# A minibinder against the glycine–tRNA ligase alpha subunit

The target was the alpha subunit of glycine–tRNA ligase from Pseudomonadota, part of the enzyme that attaches glycine to its tRNA. The site was a largely helical surface with a mix of hydrophobic and charged side chains. The binder had 64 residues, folded into two helices joined by a loop.

Target sequence, possibly a single domain: MTGEITYGLERLAMYIQGVDSVYDLVWSDGPLGKTTYGDVFHQNEVEQSTYNFEYADVDFLFTCFEQYEKEAQQLLALENPLPLPAYERILKAAHSFNLLDARKAISVTERQRYILRIRTLTKAVAEAYYASREALGFPMCNKEK

Starting binder sequence: MEEDRFFEGSNRAYQMLEDQIWDVFLDFGYQSPDEADKEEFVDELDQAIDNYFEMLEEEEEEEQ

Predicted structure:
């Protein structure tokens, strides 16, 4: 939600600077010249890609996957399961897998095993979420469109 | 060419998966007890995960 809060200030800055795109806003003006919001967002993409493809620690990523999987399982095993936080852990595990796969750290055979583990957890989350909504009486349907 | 690698190992692929899954959760959340179908909901989430992995495989093959 935090990203949406800044749009008002950025629209005002666009008016003041006379630009038609948020990406053309001047972010800073330093010794190497002006830097725009577009430069900053592109720089973030470059740095994230550089980390993902070149510098990410493979052992760290395997550990991350296993830890996220374990935590999702623990959250689903609670007496009162927490499927939405568990789902967030599944997404993080899937992202860790994506980085490992991009680094060629996973064989074709192992890839299918990781995918199956993620799909198994996703199904468990879906079942837990359904049970949670059922126990609450499907509260959103009381606000009929 | 470098821009075409956004899905393989990229944060954009993660963001697409997150958005697709939230749409499935939101659509389900508005269902009434008479409309809600557990197996359908499970299948929709599973399909979203499967689509995500299929897109990753296709992008990887295009890279070759």
């Amino acid at each position: 939600m935090t990203g949406e809060i800044t749009y008002g200030l950025e629209r005002l800055a666009m008016y003041i600077q006379g630009v038609d795109s948020v990406y053309d806003l001047v972010w800073s003006d330093g010794p190497l010249g002006k830097t725009t919001y577009g430069d900053v967002f592109h720089q973030n993409e470059v740095e994230q890609s550089t980390y993902n493809f070149e510098y990410a620690d493979v052992d760290f990523l395997f550990t991350c996957f296993e830890q996220y999987e374990k935590e999702a399982q623990q959250l689903l095993a609670l007496e009162n399961p927490l499927p939405l936080p568990a789902y967030e852990r599944i997404l993080k595990a899937a992202h860790s897998f994506n980085l490992l796969d991009a680094r060629k750290a996973i064989s074709v055979t192992e890839r299918q095993r990781y995918i199956l583990r993620i799909r198994t957890l996703t199904k468990a989350v879906a079942e837990a979420y359904y049970a949670s909504r059922e126990a609450l009486g499907f509260p959103m349907c009381n606000k009929e469109k | 060419m470098e821009e075409d690698r956004f899905f393989e190992g990229s944060n954009r692929a993660y963001q697409m998966l997150e958005d697709q899954i939230w749409d499935v959760f939101l659509d389900f959340g508005y269902q009434s007890p008479d409309e809600a179908d557990k197996e359908e909901f499970v299948d929709e989430l599973d399909q979203a995960i499967d689509n995500y992995f299929e897109m990753l495989e296709e992008e990887e093959e295009e890279e070759q």

All structures here were predicted, and every effect on binding was a computational judgment of the modelled interface rather than a measurement. Each variant was made from, and compared with, the working design, meaning the best one up to that point.

## The two helices and their connecting loop

The first variant changed glutamate 18 to aspartate in helix 1 and valine 42 to leucine in helix 2. Predicted binding was about the same, and the starting sequence remained the working design. Glu18 had rested against the target's Leu91, and Val42 against its Lys123 and Ala126. Both substitutions kept the chemical class while altering reach, but the variant could not be placed reliably, so its contacts were unknown.

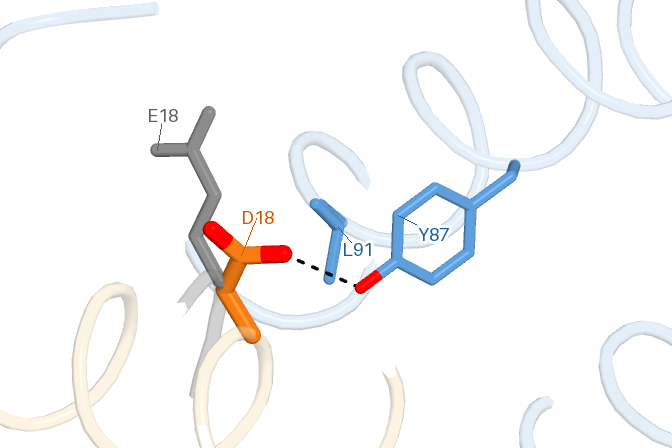
Glutamate 18 to aspartate near the target's Tyr87 and Leu91, with the old side chain gray, the new one orange and target residues blue. Dashes in these pictures mark polar contacts in a single prediction; a bond that most other predictions lack is treated as absent in the text.

Changing phenylalanine 25 to serine in helix 1, together with glutamate 60 to glutamine in helix 2, was predicted to impair binding. Phe25 had lain against a hydrophobic patch formed by the target's Leu84, Tyr87 and Tyr129. Glu60 had formed a salt bridge with target Lys104, though close to the like charge of Asp101. The new binding mode was uncertain. Serine is too small and polar to cover such a patch, and glutamine cannot form a salt bridge, so either loss could have contributed.

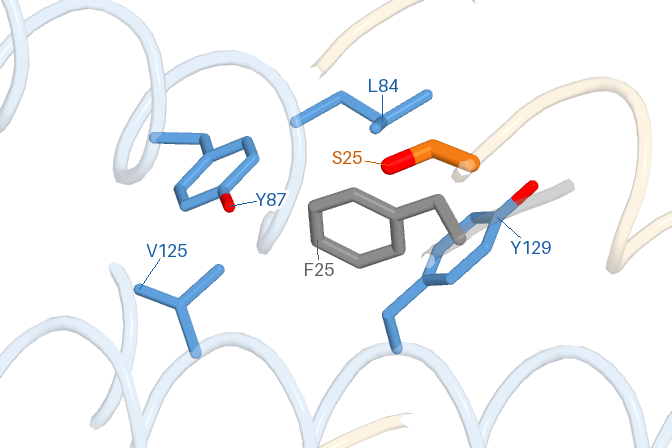
Phenylalanine 25 to serine, with the target's Leu84, Tyr87, Val125 and Tyr129.

A variant with serine 10 to leucine and alanine 13 to glutamine, both in helix 1, came out level in the prediction and was not kept. Ser10 had only grazed the target's Asn52, His95 and Asn98, whereas leucine reached its Leu99. Position 13 made no lasting contact with either side chain. The added hydrophobic contact brought no evident net benefit.

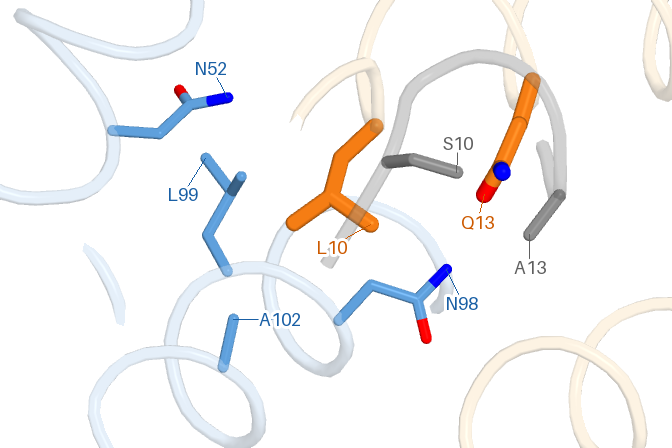
Serine 10 to leucine and alanine 13 to glutamine, with the target's Asn52, Asn98, Leu99 and Ala102.

On its own, phenylalanine 53 to histidine in helix 2 underperformed in silico. The binder's Phe53 had sat against the target's Phe97 and Ile115, and the variant yielded no dependable model of the complex. Histidine keeps a flat ring but brings polar nitrogens, which probably suited these nonpolar neighbors poorly.

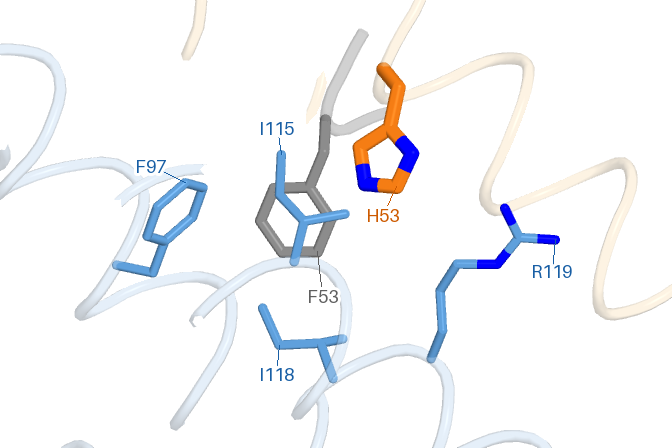
Phenylalanine 53 to histidine, with the target's Phe97, Ile115, Ile118 and Arg119.

Phenylalanine 53 to isoleucine, paired with phenylalanine 7 to aspartate in helix 1, left predicted binding essentially unchanged and was set aside. Isoleucine held on to the target's Ile115 but not Phe97. Phe7 had only brushed target Asn98, and aspartate found no steady partner. Set beside the histidine result, this suggested that hydrophobic character mattered more than a ring at position 53, although the second substitution blurred the comparison.

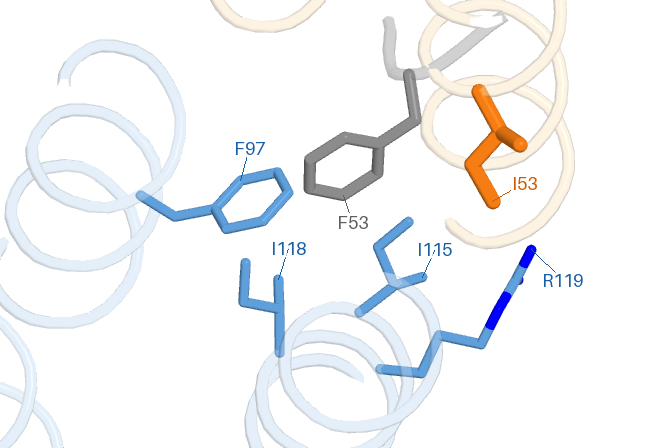
Phenylalanine 53 to isoleucine, with the target's Phe97, Ile115, Ile118 and Arg119.

With alanine 36 to glycine in the connecting loop, predicted binding was weaker. The alanine methyl had nestled against the target's Tyr130 and Phe138. Glycine removes that group and frees the backbone, and either effect might explain the decline, since the variant's position on the target was unresolved.

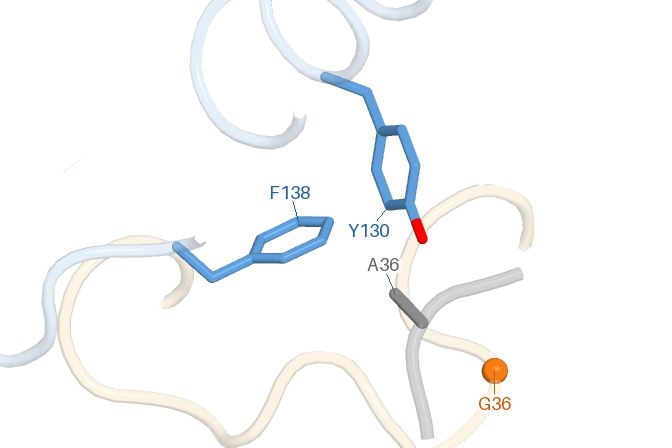
Alanine 36 to glycine, with the target's Tyr130 and Phe138.

## The start of helix 1 and the middle of helix 2

The next variant changed serine 10 to arginine and glutamine 15 to arginine. It came out far ahead in the prediction and became the working design. Where serine had hardly reached the target, Arg10 lay along its Phe53, Asn98, Asp101 and Ala102, hydrogen bonded to Asn98 and formed a salt bridge with Asp101. Gln15 had lacked a stable partner, while Arg15 paired with target Glu45. The binder's Phe6 and Asn11 also gained hydrogen bonds to target Ser49.

Long, positive side chains plausibly suited this region because they could reach its acidic groups, offering pairings that leucine at position 10 could not. Neither arginine was tested alone, so the gain belonged to the pair.

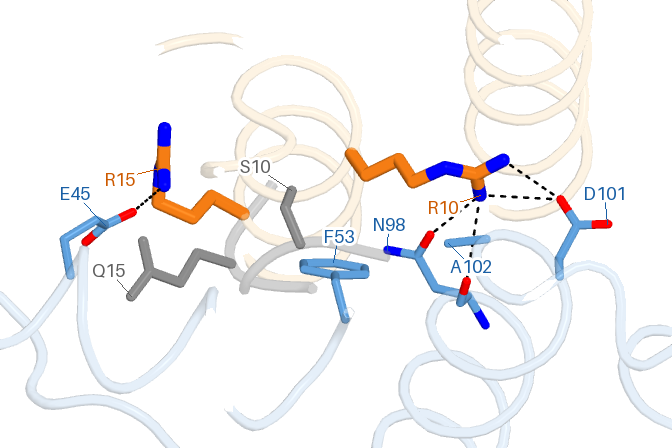
Serine 10 to arginine and glutamine 15 to arginine, with the old binder laid onto the new pose and the target's Glu45, Phe53, Asp101, Asn98 and Ala102 drawn.

Aspartate 46 to leucine, in helix 2, was predicted to improve binding and was carried forward with both arginines. Asp46 had formed a salt bridge with the target's Arg119, and leucine instead packed against Arg119 and Thr122. An arginine has a hydrocarbon stem and a threonine a methyl group, so even this polar-looking spot offered nonpolar surface. The binder's Asp50 still paired with Arg119, which may have made a second acid dispensable. Farther away, the binder's Phe7 gained contact with target Ser49 as Phe6 and Asn11 lost their hydrogen bonds to it.

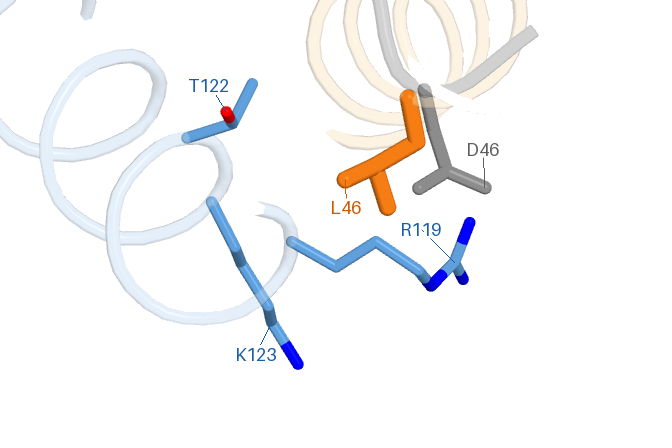
Aspartate 46 to leucine, with the target's Arg119, Thr122 and Lys123.

## The two ends of helix 1

Tyrosine 30 to serine, at the far end of helix 1, made no appreciable difference in silico and was not adopted. Tyr30 had leaned on the target's Met140 and Lys145, while serine only skimmed Cys141. These residues lie in a loop near the end of the target chain, and covering them apparently contributed little.

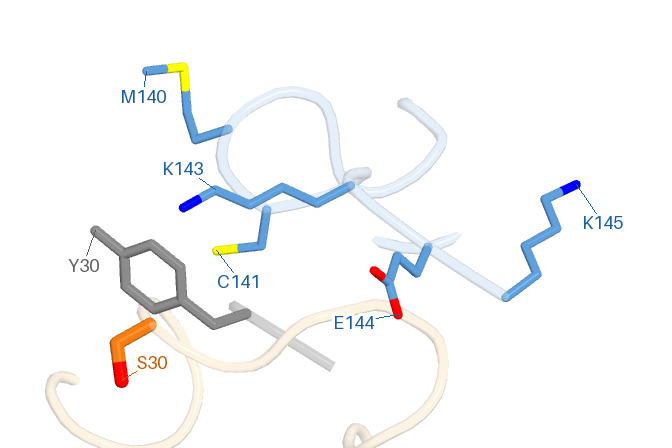
Tyrosine 30 to serine, with the target's Met140, Cys141, Lys143, Glu144 and Lys145.

The combination of phenylalanine 7 to tryptophan and glycine 29 to alanine came out behind in the prediction. In the working design, Phe7 had settled among the target's Ser49, Asn52, Phe53, Asn98, Leu99 and Ala102, with a backbone hydrogen bond to Ser49. Tryptophan kept only Phe53 and Ala102, and the binder's Arg10 stopped packing against target Asp101. Position 29 made just glancing contacts near target Met140 before and after. Alanine restricts the backbone more than glycine does, but this variant could not separate the two substitutions.

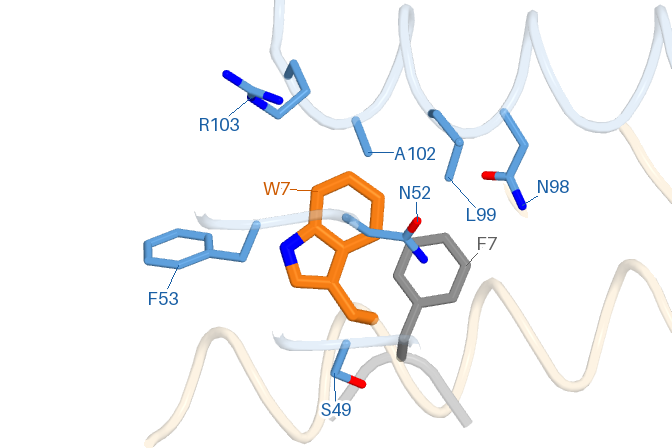
Phenylalanine 7 to tryptophan, with the target's Ser49, Asn52, Phe53, Asn98, Leu99, Ala102 and Arg103.

## Helix 2 and the binder's N-terminal region

Predicted binding was much weaker after arginine 5 to alanine in the N-terminal loop and aspartate 50 to proline in helix 2. Arg5 had rested on the target's Phe53, and Asp50 had supplied the remaining salt bridge to its Arg119. No trustworthy arrangement emerged for the variant. Proline removes the charge and cannot donate a helical backbone hydrogen bond, making it a likely culprit, though the loss of Arg5 could also have mattered.

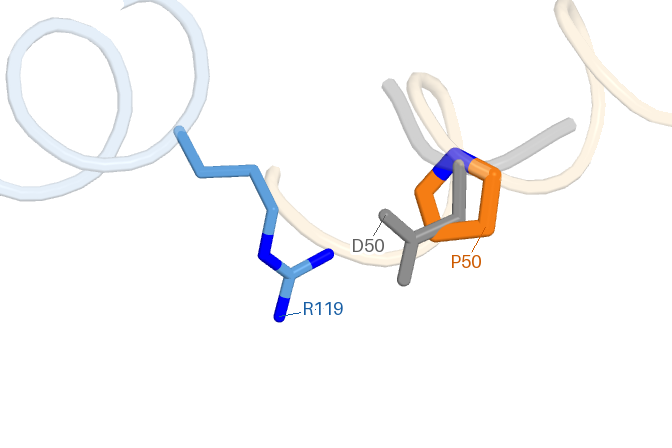
Aspartate 50 to proline, with the target's Arg119.

The single substitution tyrosine 52 to threonine, in helix 2, underperformed by a wide margin in silico. Tyr52 had packed against the target's Ala94 and hydrogen bonded to its backbone, whereas threonine made no sustained contact. The binder's Leu56 also came away from target Phe97 and Asn98. Threonine has a hydroxyl too, but apparently lacked the length to deliver it and the bulk to support nearby packing.

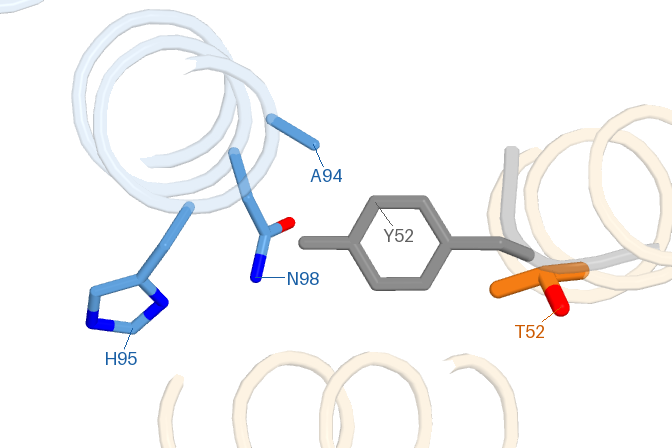
Tyrosine 52 to threonine, with the target's Ala94, His95 and Asn98.

Phenylalanine 7 to tryptophan, this time alone, was on a par with the working design in the prediction and was not retained. The larger ring left the target's Asn98, Leu99 and Ala102 and lay along Ser49, Thr50, Phe53 and Glu54. Tryptophan was therefore tolerated, which suggested that the earlier decline came from alanine 29 or from the combination.

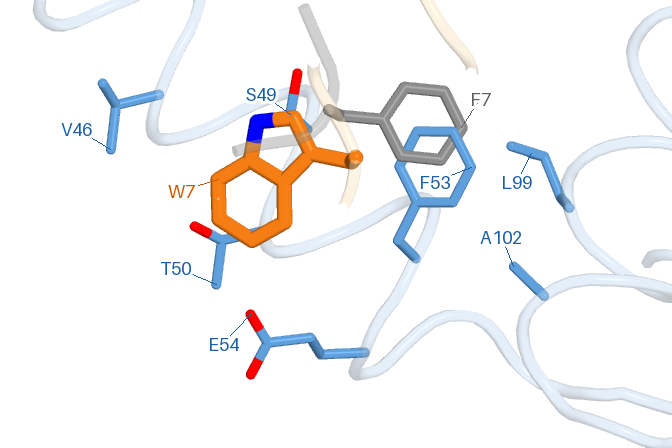
Phenylalanine 7 to tryptophan, with the target's Val46, Ser49, Thr50, Phe53, Glu54, Leu99 and Ala102.

## The face of helix 2 and the adjoining loop

Leucine 45 to methionine with glutamate 60 to aspartate had no clear effect on predicted binding, so the working design stood. Methionine preserved leucine's contact with the target's Ala126 and added Thr122. Asp60, like Glu60, paired with target Lys104 while sitting near Asp101. Each position kept its chemistry and its partners, consistent with the neutral outcome.

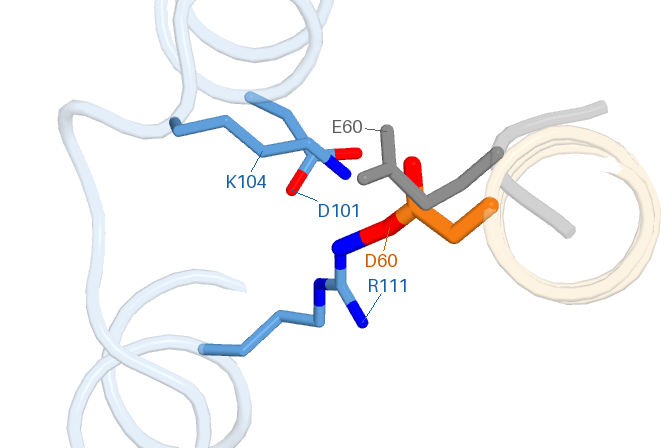
Glutamate 60 to aspartate, with the target's Asp101, Lys104 and Arg111.

Together, leucine 45 to serine and phenylalanine 53 to tryptophan were predicted to diminish binding. Serine scarcely reached the target's Ala126, which leucine had covered. The binder's Phe53 had contacted target Phe97, Ile115 and Ile118, but tryptophan kept only Ile115 and turned toward Arg111 and Gln112. The binder's Arg10 also lost a hydrogen bond to target Asn98 and came near the like charge of Arg111. Too little bulk at 45, too much at 53, or both could have unsettled the fit.

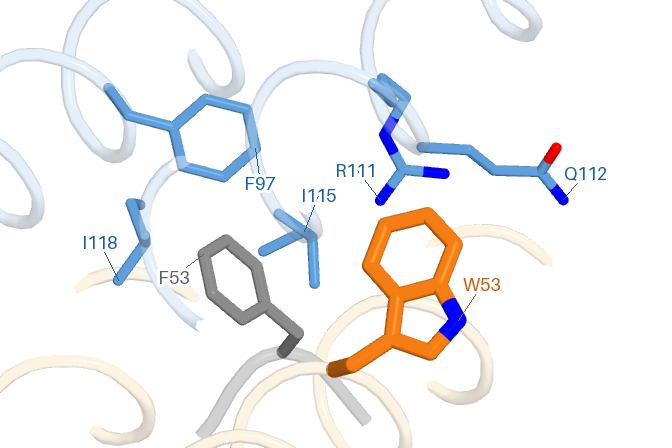
Phenylalanine 53 to tryptophan, with the target's Phe97, Arg111, Gln112, Ile115 and Ile118.

For glutamine 31 to threonine, in the connecting loop, the prediction was about even, and the substitution was dropped. Both side chains had only marginal contact with the target's Phe138 and Cys141, so there was probably little to gain or lose in this polar exchange.

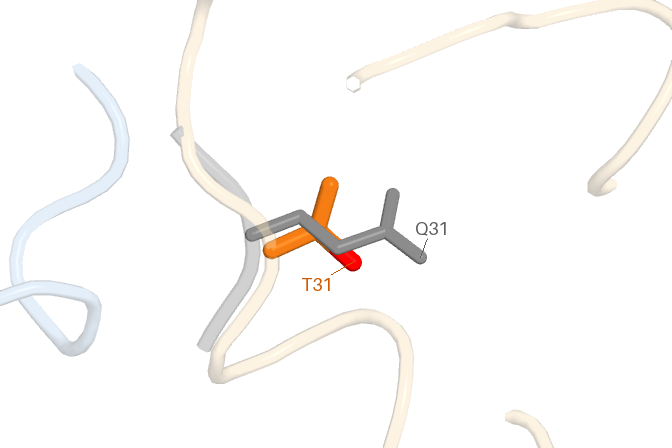
Glutamine 31 to threonine, with no target residue close enough to be drawn.

Leucine 56 to threonine, in helix 2, fell far behind in the prediction. Leu56 had packed against the target's Phe97 and Asn98. Threonine gained a hydrogen bond to Asn98 but gave up Phe97, and the binder's Arg10 lost its salt bridge to target Asp101 and its backbone hydrogen bond to Asn98. New hydrogen bonds from the binder's Asn11 and Tyr52 did not compensate. Leucine seemed both to cover a hydrophobic spot and to help hold the neighboring polar contacts in place.

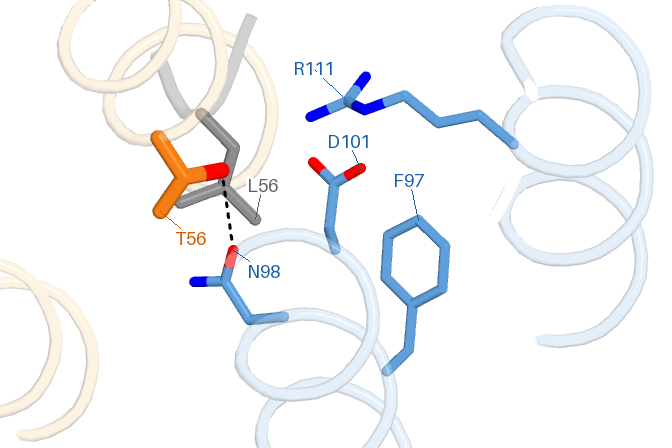
Leucine 56 to threonine, with the target's Phe97, Asn98, Asp101 and Arg111.

## The whole interface

The best design carried serine 10 to arginine, glutamine 15 to arginine and aspartate 46 to leucine. It far outperformed the starting binder in silico, and its interface was modelled with confidence.

Final binder sequence: MEEDRFFEGRNRAYRMLEDQIWDVFLDFGYQSPDEADKEEFVDELLQAIDNYFEMLEEEEEEEQ

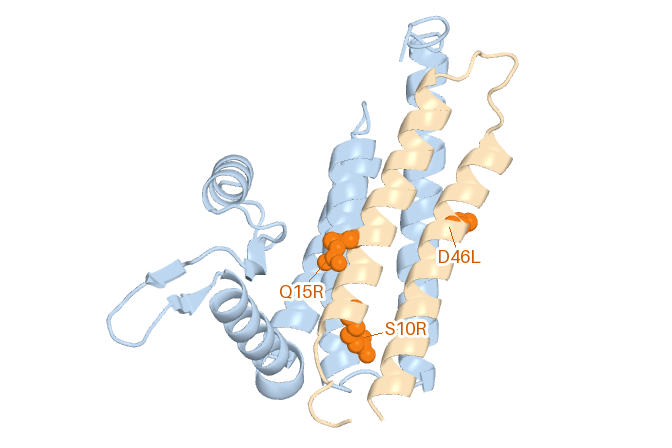
The final complex, with the target pale blue, the binder pale orange and the side chains that differ from the start as orange spheres.

The predictions favored a binder that gripped the target's stretch from Ala94 to Asp101 with both helices. Tyrosine at binder position 52 reached the Ala94 backbone, leucine at 56 covered Phe97 and Asn98, and a medium-sized hydrophobic residue at 53 met Ile115. Arginines at 10 and 15 were favored as a pair, though only Arg10, engaging target Asn98 and Asp101, kept a steady contact in the final model. Beside the target's Arg119, leucine was preferred at binder position 46, with Asp50 providing the opposite charge. Alanine was preferred to glycine at 36, against target Phe138.

With less certainty, because the evidence came from paired substitutions, the predictions also favored keeping phenylalanine at 25, glycine at 29, leucine or methionine at 45 and an acid at 60. Positions 7, 30 and 31 tolerated the single substitutions tried. The changes to avoid were short polar side chains at 52 and 56, histidine at 53 and, probably, proline within helix 2.